Scientist: The target is an IrrE N-terminal-like domain-containing protein from Ethanoligenens harbinense.

Target sequence: MTPLEYFLQKAADNGISVYELSLENIQSMIADLKDMDPAICLSSSGIFSSQEAAESMAHELGHFFTGTYYDSPYCANNRGKMEHQANIWMVKELLPVASIRKALKDGCREYWEIAEYCNCTEHLLETAIQIYRQKGLL

Starting minibinder: QKIKKIDLSKEEIKEIYRSMPPEFREFIEKFVKNGKKFNVHIHPIDDDDDDEAEQIILAAIQLFVAFYREKLQ

Predicted starting complex, target first:
Amino acid sequence: MTPLEYFLQKAADNGISVYELSLENIQSMIADLKDMDPAICLSSSGIFSSQEAAESMAHELGHFFTGTYYDSPYCANNRGKMEHQANIWMVKELLPVASIRKALKDGCREYWEIAEYCNCTEHLLETAIQIYRQKGLL
Amino acid sequence: QKIKKIDLSKEEIKEIYRSMPPEFREFIEKFVKNGKKFNVHIHPIDDDDDDEAEQIILAAIQLFVAFYREKLQ
Repeated sequence: MTPLEYFLQKAADNGISVYELSLENIQSMIADLKDMDPAICLSSSGIFSSQEAAESMAHELGHFFTGTYYDSPYCANNRGKMEHQANIWMVKELLPVASIRKALKDGCREYWEIAEYCNCTEHLLETAIQIYRQKGLL
Repeated sequence: QKIKKIDLSKEEIKEIYRSMPPEFREFIEKFVKNGKKFNVHIHPIDDDDDDEAEQIILAAIQLFVAFYREKLQ
């Protein structure tokens, strides 16, 4: 099962519909709107690979499972905390700390080396390292 | 388990929006007004300060059209 297939199944198991839309300047979004099923929308113009789609799915599912929905002026002061909570969920799903430790043990040193070893984007790796260092796990 | 593709042009979206009954148009306007009070989360591709309201409106119309068409089939 590919990572994308895994997260599509996780969405289906939770009643979340997944759409591909033309979303200018938006990579993805999640909506849990009154009178509609929860939906994840992926940008047809901003996502070009299965890897990018899987990471976007994991991020939006992170918001779903942590309950960190926002888009209000009131939430603007807490947006960083809400993104952080969603990112913790995403990172634990996509890039367990043991995978990073194994890359380091096997001699990877540069971010690009670790990202290649772990089969993830450098952006995801940077996010994961920041989280795990804050938790004292790296 | 499948990604549902919505293949509508900007012109088709505008036509659907103009042709829908007024109560549905009012619903979409409430959705846009109250989008920050509902569980809507947007991840922009860039850190640009694009017109977020317009992006929310376009996404909302497409999503509503998808649900509306499914419910009526």

Where is the site?

Colleague: The binder's first strand pairs with target Val18 and Glu20, and its second runs along target Gln27 to Ile30, near His59 and His63. Its third helix covers target Tyr19, Leu21 and Met29. All structures and binding outcomes here come from computation, not experiment.

Scientist: The first mutant combines p.Ile3Gln, p.Phe38His and p.Phe67Tyr. Binder Ile3 rests on target Leu8 and Val18 to Glu20, Phe38 grazes Leu33, and Phe67 meets Tyr19, Met36 and Asp37. Is this deleterious to predicted binding?

Colleague: Yes, deleterious. No reliable pose emerges, though making three greasy side chains more polar may cost hydrophobic packing.

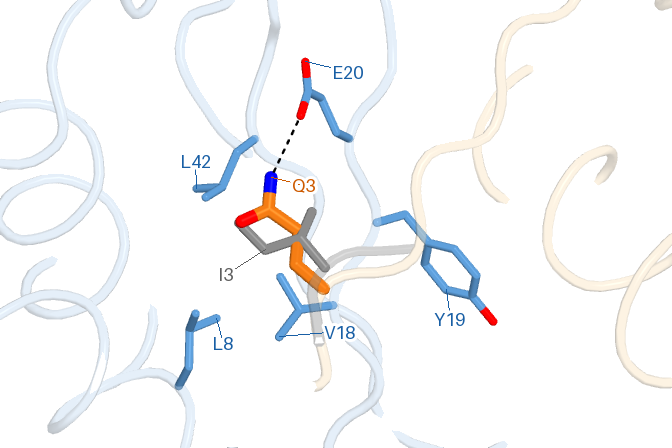
Binder p.Ile3Gln near target Leu8, Val18 and Tyr19, with the old side chain gray, the new orange and target residues blue. The close-ups each come from a single predicted structure, whose polar contacts are dashed; some don't hold up in repeat predictions, and the text doesn't count them.

Scientist: Take p.Asn39His with p.Glu52Asp. The binder's loop residue Asn39 touches target Asp32 and Tyr69, while Glu52 skims Arg79. Is this the better binder?

Colleague: No, predicted comparable. Its placement is too uncertain to explain why, and the starting design remains the running best.

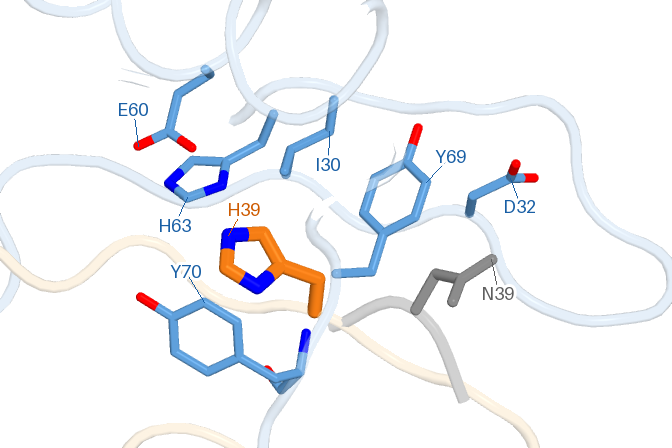
Binder p.Asn39His, overlaid on the earlier pose, near target Asp32 and Tyr69.

Scientist: Consider p.Lys4Val, p.Ile6Trp and p.Glu70Pro. Binder Lys4 and Ile6 pair with the target strand and touch Tyr19, which Glu70 only brushes. What happens to the complex's strength?

Colleague: It is predicted to weaken, with no dependable pose. Proline could disturb the third helix, but the edits aren't separated.

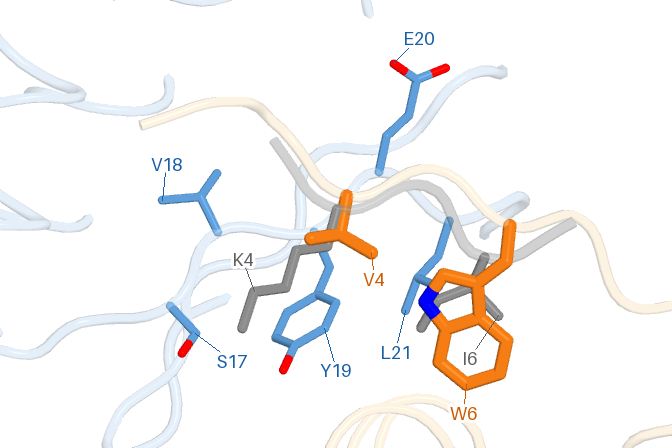
Binder p.Lys4Val and p.Ile6Trp beside target Val18 to Leu21.

Scientist: Binder Pro44, in the second strand, hardly reaches target Asn25 to Gln27, and Gln55 lies against Ile26. Are p.Pro44Phe and p.Gln55Asn likely to hurt?

Colleague: No, they should help greatly, giving a new running best. Binder Phe44 covers target Ile26, Asn55 hydrogen-bonds to the Glu24 backbone, and binder Asp46 and Asp49 engage Asn25. Replacing proline may improve both strand geometry and nonpolar packing, though the edits share the credit.

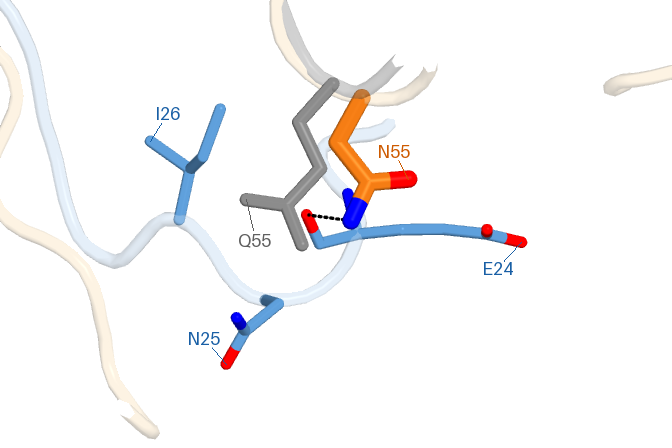
Binder p.Gln55Asn near target Glu24, Asn25 and Ile26.

Scientist: I only have budget for improvements. Do p.Ile42Val, p.Ile56Arg and p.Phe67Met qualify? Binder Ile42 touches target Ile26 and Met29, Ile56 grazes Ile26, and Phe67 meets Tyr19, Met36 and Ala39.

Colleague: They qualify; predicted binding rises, and all three carry forward. Binder Val42 and Met67 keep those partners, Arg56 just reaches target Asp71, and binder Glu52 gains a salt bridge with target Arg79. Better charge pairing may contribute.

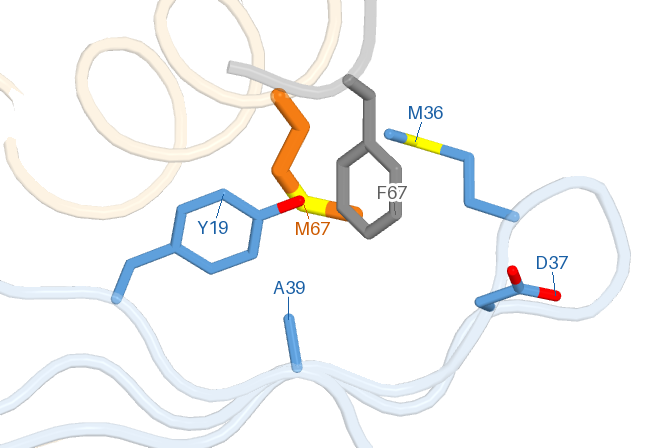
Binder p.Phe67Met among target Tyr19, Met36 and Ala39.

Scientist: Binder Ile6 lies on target Tyr19 and Leu21, with a backbone bond to Glu20. With p.Ile6Tyr, would the complex be more or less stable?

Colleague: More stable in the model, so this becomes the running best. Tyr6 keeps target Tyr19 and Glu20 but leaves Leu21, while binder Ala66 also settles on Tyr19. A ring of this size may suit that aromatic neighbor.

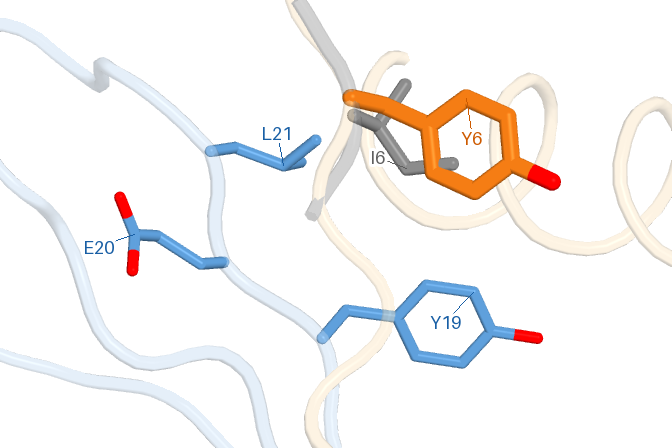
Binder p.Ile6Tyr beside target Tyr19, Glu20 and Leu21.

Scientist: Binder His41 hydrogen-bonds to target Glu60, His63 and Glu83, His43 touches Gln27 and His59, and Ile45 lies along Asn25 to Gln27 and Gly46. Are p.His41Trp, p.His43Asn and p.Ile45Asn deleterious?

Colleague: Yes, predicted binding falls. Trp41 touches more of the target but loses both glutamate bonds, Asn43 bonds to target Ser28, and Asn45 gives up Gln27 and Gly46. Extra bulk apparently cannot replace the lost contacts.

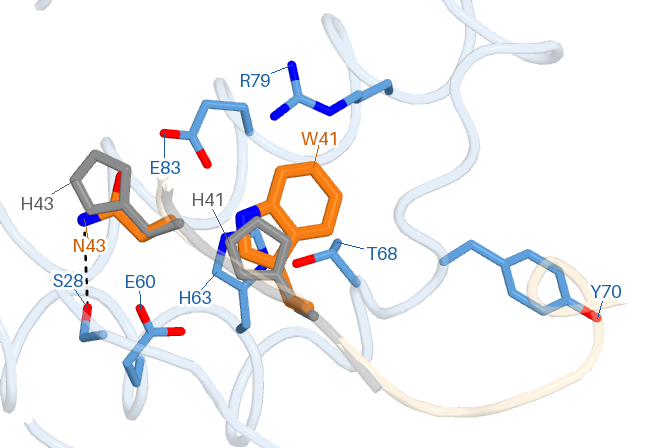
Binder p.His41Trp and p.His43Asn near target Ser28, Glu60, His63 and Glu83.

Scientist: Now p.Ile45Tyr, at that same loop position, with p.Gln62Leu, where the binder's helix touches target Leu23. Is this predicted to bind better?

Colleague: No, far worse. Tyr45 adds a hydrogen bond to the target Gly46 backbone and Leu62 retains Leu23, but binder Asp46 loses its bond to target Asn25. The larger ring may displace the loop, although Leu62 could also be responsible.

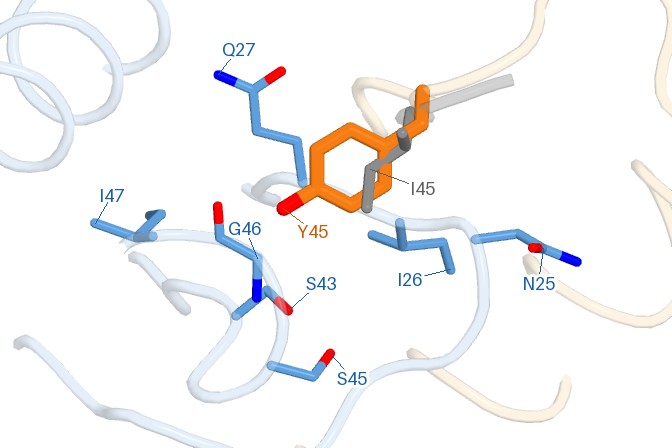
Binder p.Ile45Tyr near target Asn25, Gln27 and Gly46.

Scientist: What does p.Gln62Val alone do at that contact with target Leu23?

Colleague: Nothing notable to predicted strength, so it isn't kept. Val62 still touches Leu23, suggesting the amide is dispensable. Binder Arg56 loses the salt bridge it makes with target Asp71 in the running best, at no evident cost.

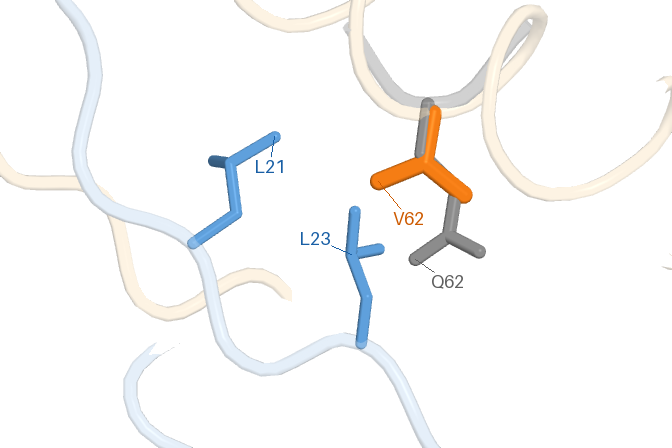
Binder p.Gln62Val beside target Leu21 and Leu23.

Scientist: Binder Lys2 skims target Val18, Ala60 skims Met29, and Ala66 sits on Tyr19. Are p.Lys2Val, p.Ala60Glu and p.Ala66Arg likely to hurt?

Colleague: Yes, probably severely. There is no trustworthy pose, but long charged side chains may fit poorly where the helix faces nonpolar target surface.

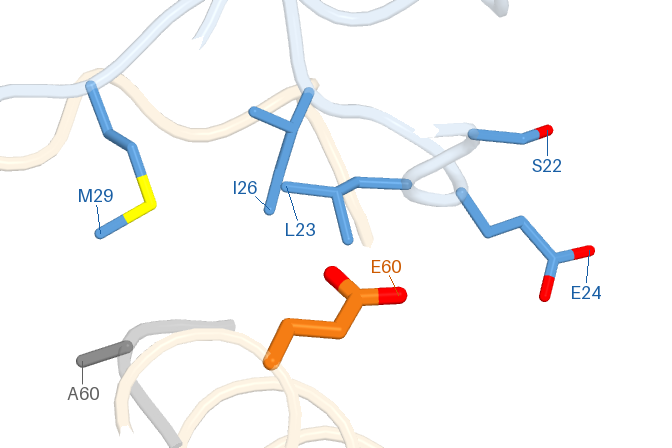
Binder p.Ala60Glu, overlaid on the earlier pose, near target Ile26 and Met29.

Scientist: Do p.Phe38Met, p.His43Asp and p.Ala60Gly earn a place in the budget? Binder Phe38 touches target Leu33, His43 touches Gln27 and His59, and Ala60 is barely in contact with Met29.

Colleague: They do; predicted binding rises, making this the running best. Met38 retains target Leu33, and Asp43 hydrogen-bonds to His59, despite like charges nearby at Glu60 and Glu83. Binder Val40 gains target Leu33 and Ala59 gains Met29, so tiny Gly60 may let the helix sit closer. No edit is isolated.

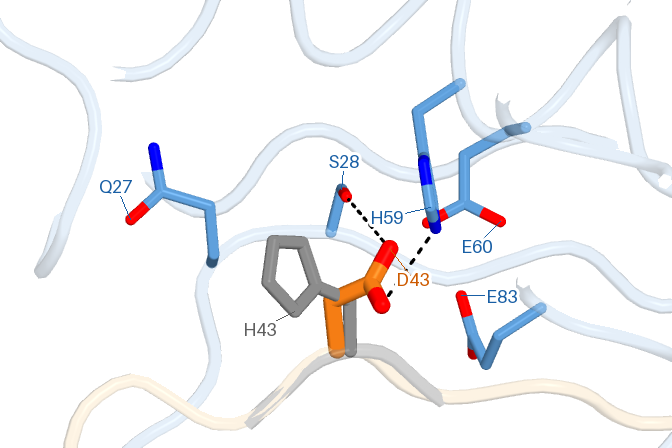
Binder p.His43Asp near target His59, Glu60 and Glu83.

Scientist: Binder Tyr6 rests on target Tyr19, Glu52 now just brushes Arg79, and Arg56 pairs with Asp71. Would p.Tyr6Ser, p.Glu52Gln and p.Arg56Leu make the complex more or less stable?

Colleague: Much less stable, by prediction. Ser6 keeps only its backbone bond, Gln52 and Leu56 scarcely touch the target, and binder Asp43 loses its bond to target His59. Uncovering Tyr19 is a plausible cause, given the earlier gain with tyrosine.

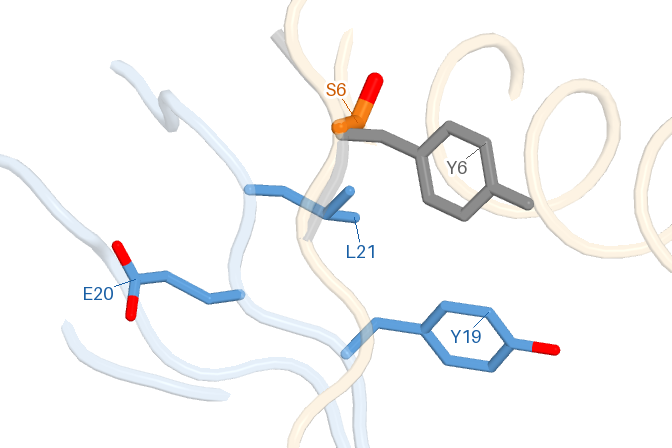
Binder p.Tyr6Ser beside target Tyr19 and Glu20.

Scientist: Binder Lys36 has no stable partner, while Ala66 and Glu70 both touch target Tyr19. Are p.Lys36Leu, p.Ala66Ser and p.Glu70Gln deleterious?

Colleague: Yes, strongly so in the prediction. Leu36 reaches target Ser72, Ser66 stays on Tyr19, and Gln70 drifts off it. Binder Val40 and Ala59 lose target Leu33 and Met29. A hydroxyl may suit position 66 poorly, but that is inference.

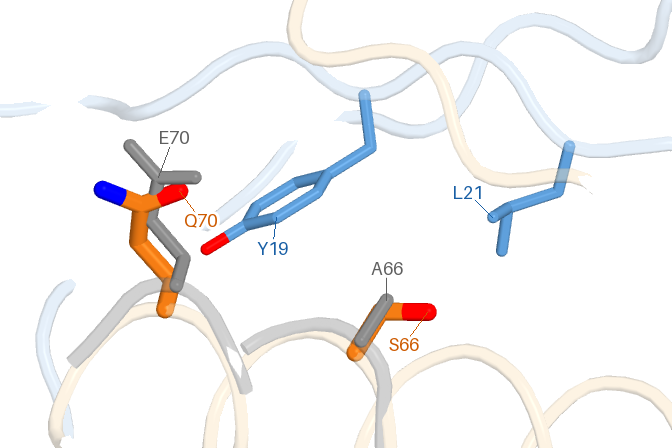
Binder p.Ala66Ser and p.Glu70Gln near target Tyr19 and Leu21.

Scientist: Binder Ile45 still spans target Asn25 to Gln27 and Gly46, with a backbone bond to Asn25. Is the p.Ile45Pro mutant the better binder?

Colleague: No, predicted worse. Pro45 touches only target Asn25 and Ile26, and that bond disappears, consistent with proline's missing amide hydrogen. Binder Asp46 also loses its bond to target Asn25, as in both earlier mutants here, so isoleucine may position this loop.

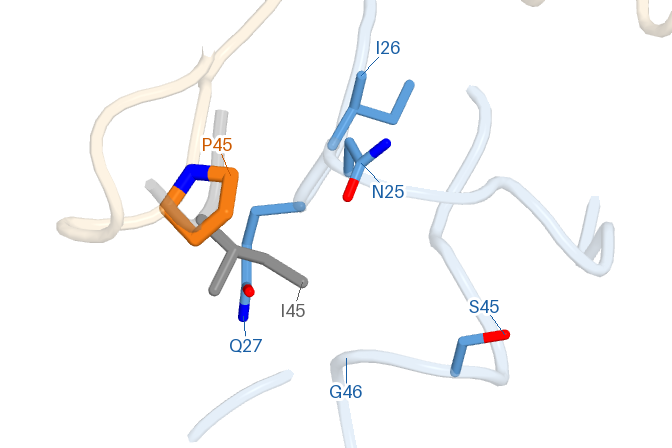
Binder p.Ile45Pro near target Asn25, Ile26 and Gln27.

Scientist: Binder Gln1 hydrogen-bonds to target Gln9, Asn55 now only grazes Ile26, and Glu70 touches Tyr19. What do p.Gln1Asp, p.Asn55Ile and p.Glu70Gln do?

Colleague: Nothing notable to modelled strength. Asp1 lets go, but binder Lys2 takes over target Gln9, Ile55 meets Ile26, and Gln70 holds Tyr19. These trades may cancel, and Gln70 looks unlikely to explain the earlier large drop alone.

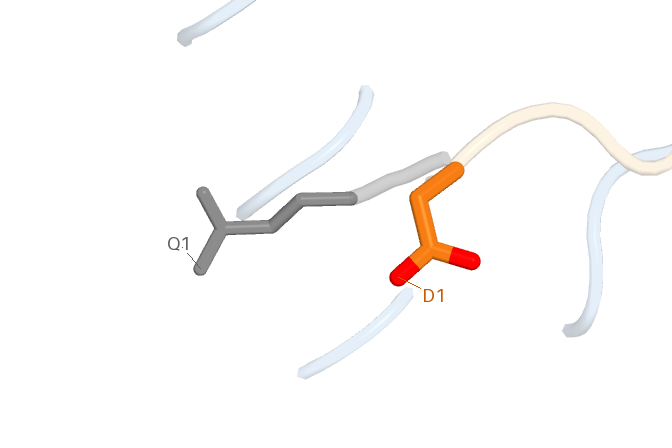
Binder p.Gln1Asp, with the old binder overlaid on the new pose and no target residue near enough to draw.

Scientist: Is p.Lys36Gly, at that unpartnered position in the binder's second helix, likely to hurt?

Colleague: No, the interaction probably stays the same. Gly36 has no partner either. Neighboring binder residues gain target Tyr70 and Asp71 while losing Tyr69 and Leu33, perhaps an even exchange.

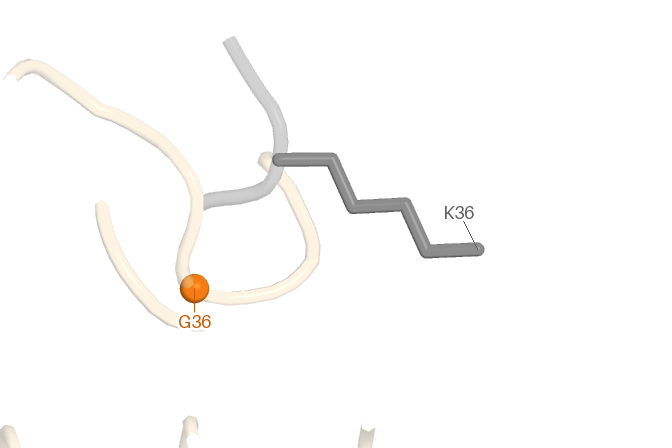
Binder p.Lys36Gly, with the old binder overlaid on the new pose and no target residue within drawing range.

Scientist: Does p.Glu70Lys qualify as an improvement, given that binder Glu70 leans on target Tyr19?

Colleague: It doesn't; predicted binding drops sharply. Lys70 retains Tyr19 and adds a hydrogen bond to target Ser17, so contacts don't explain it. Since glutamine appears tolerable in one mutant, the positive charge may be the problem.

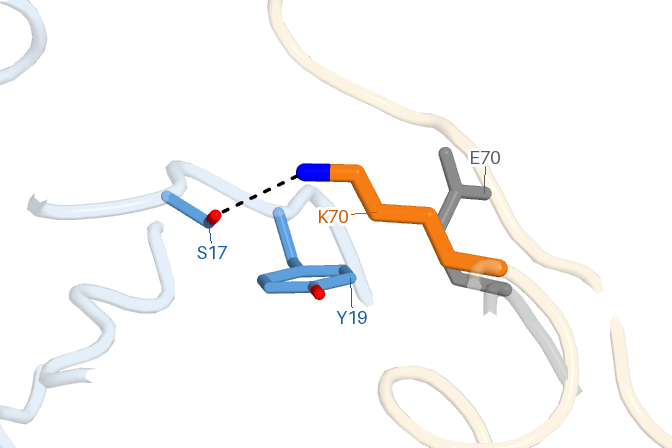
Binder p.Glu70Lys near target Ser17 and Tyr19.

Scientist: Binder Met38 touches target Leu33, Val40 touches Ala31 and Leu33, and Asp50 has no lasting contact. How stable would the complex be with p.Met38Ile, p.Val40Thr and p.Asp50Glu?

Colleague: Less stable, as modelled. Ile38 keeps target Leu33 and Glu50 stays free, but Thr40 and binder Phe27 both lose Leu33. Threonine's hydroxyl may loosen this hydrophobic cluster.

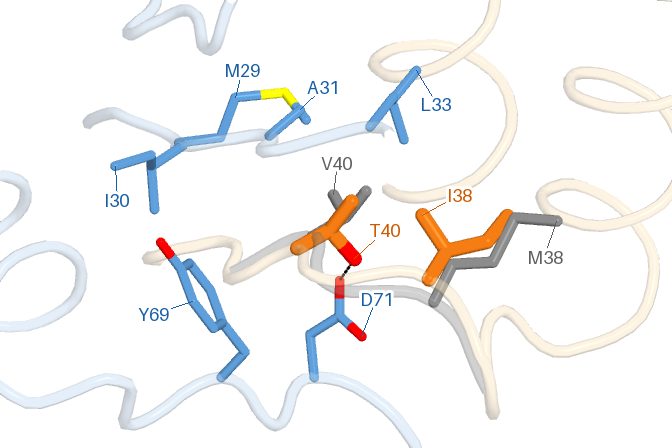
Binder p.Val40Thr and p.Met38Ile near target Ala31 and Leu33.

Scientist: Which design is best overall?

Colleague: The one carrying p.Ile6Tyr, p.Phe38Met, p.Ile42Val, p.His43Asp, p.Pro44Phe, p.Gln55Asn, p.Ile56Arg, p.Ala60Gly and p.Phe67Met. It is predicted to bind far better than the start, with a confident interface.

Final sequence: QKIKKYDLSKEEIKEIYRSMPPEFREFIEKFVKNGKKMNVHVDFIDDDDDDEAENRILAGIQLFVAMYREKLQ

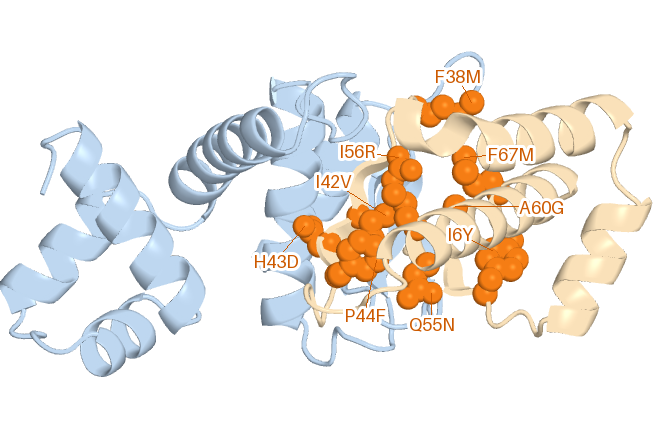
The final complex, with the target pale blue, the binder pale orange and side chains that differ from the start as orange spheres.

Scientist: So what does this target want from a binder?

Colleague: The predictions favor two paired strands backed by hydrophobic packing. Binder positions 4 and 6 supply backbone bonds to target Val18 and Glu20, and positions 39, 41, 43 and 45 bond along Asn25 to Asp32. Target Tyr19 suits a cover of binder Tyr6, Ala66 and Met67. Target Ile26, Met29 and Leu33 suit nonpolar side chains at binder 38, 40, 42, 44 and 63, with isoleucine at 45 and a tiny residue at 60. Binder His41 and Asp43 provide hydrogen bonds to the target's histidine and glutamate cluster.

They disfavor proline at binder 45 and lysine at 70. Less certainly, since those edits come in groups, avoid polar replacements at 3, 40 and 66, serine at 6, glutamate at 60, and large rings at 41 and 45.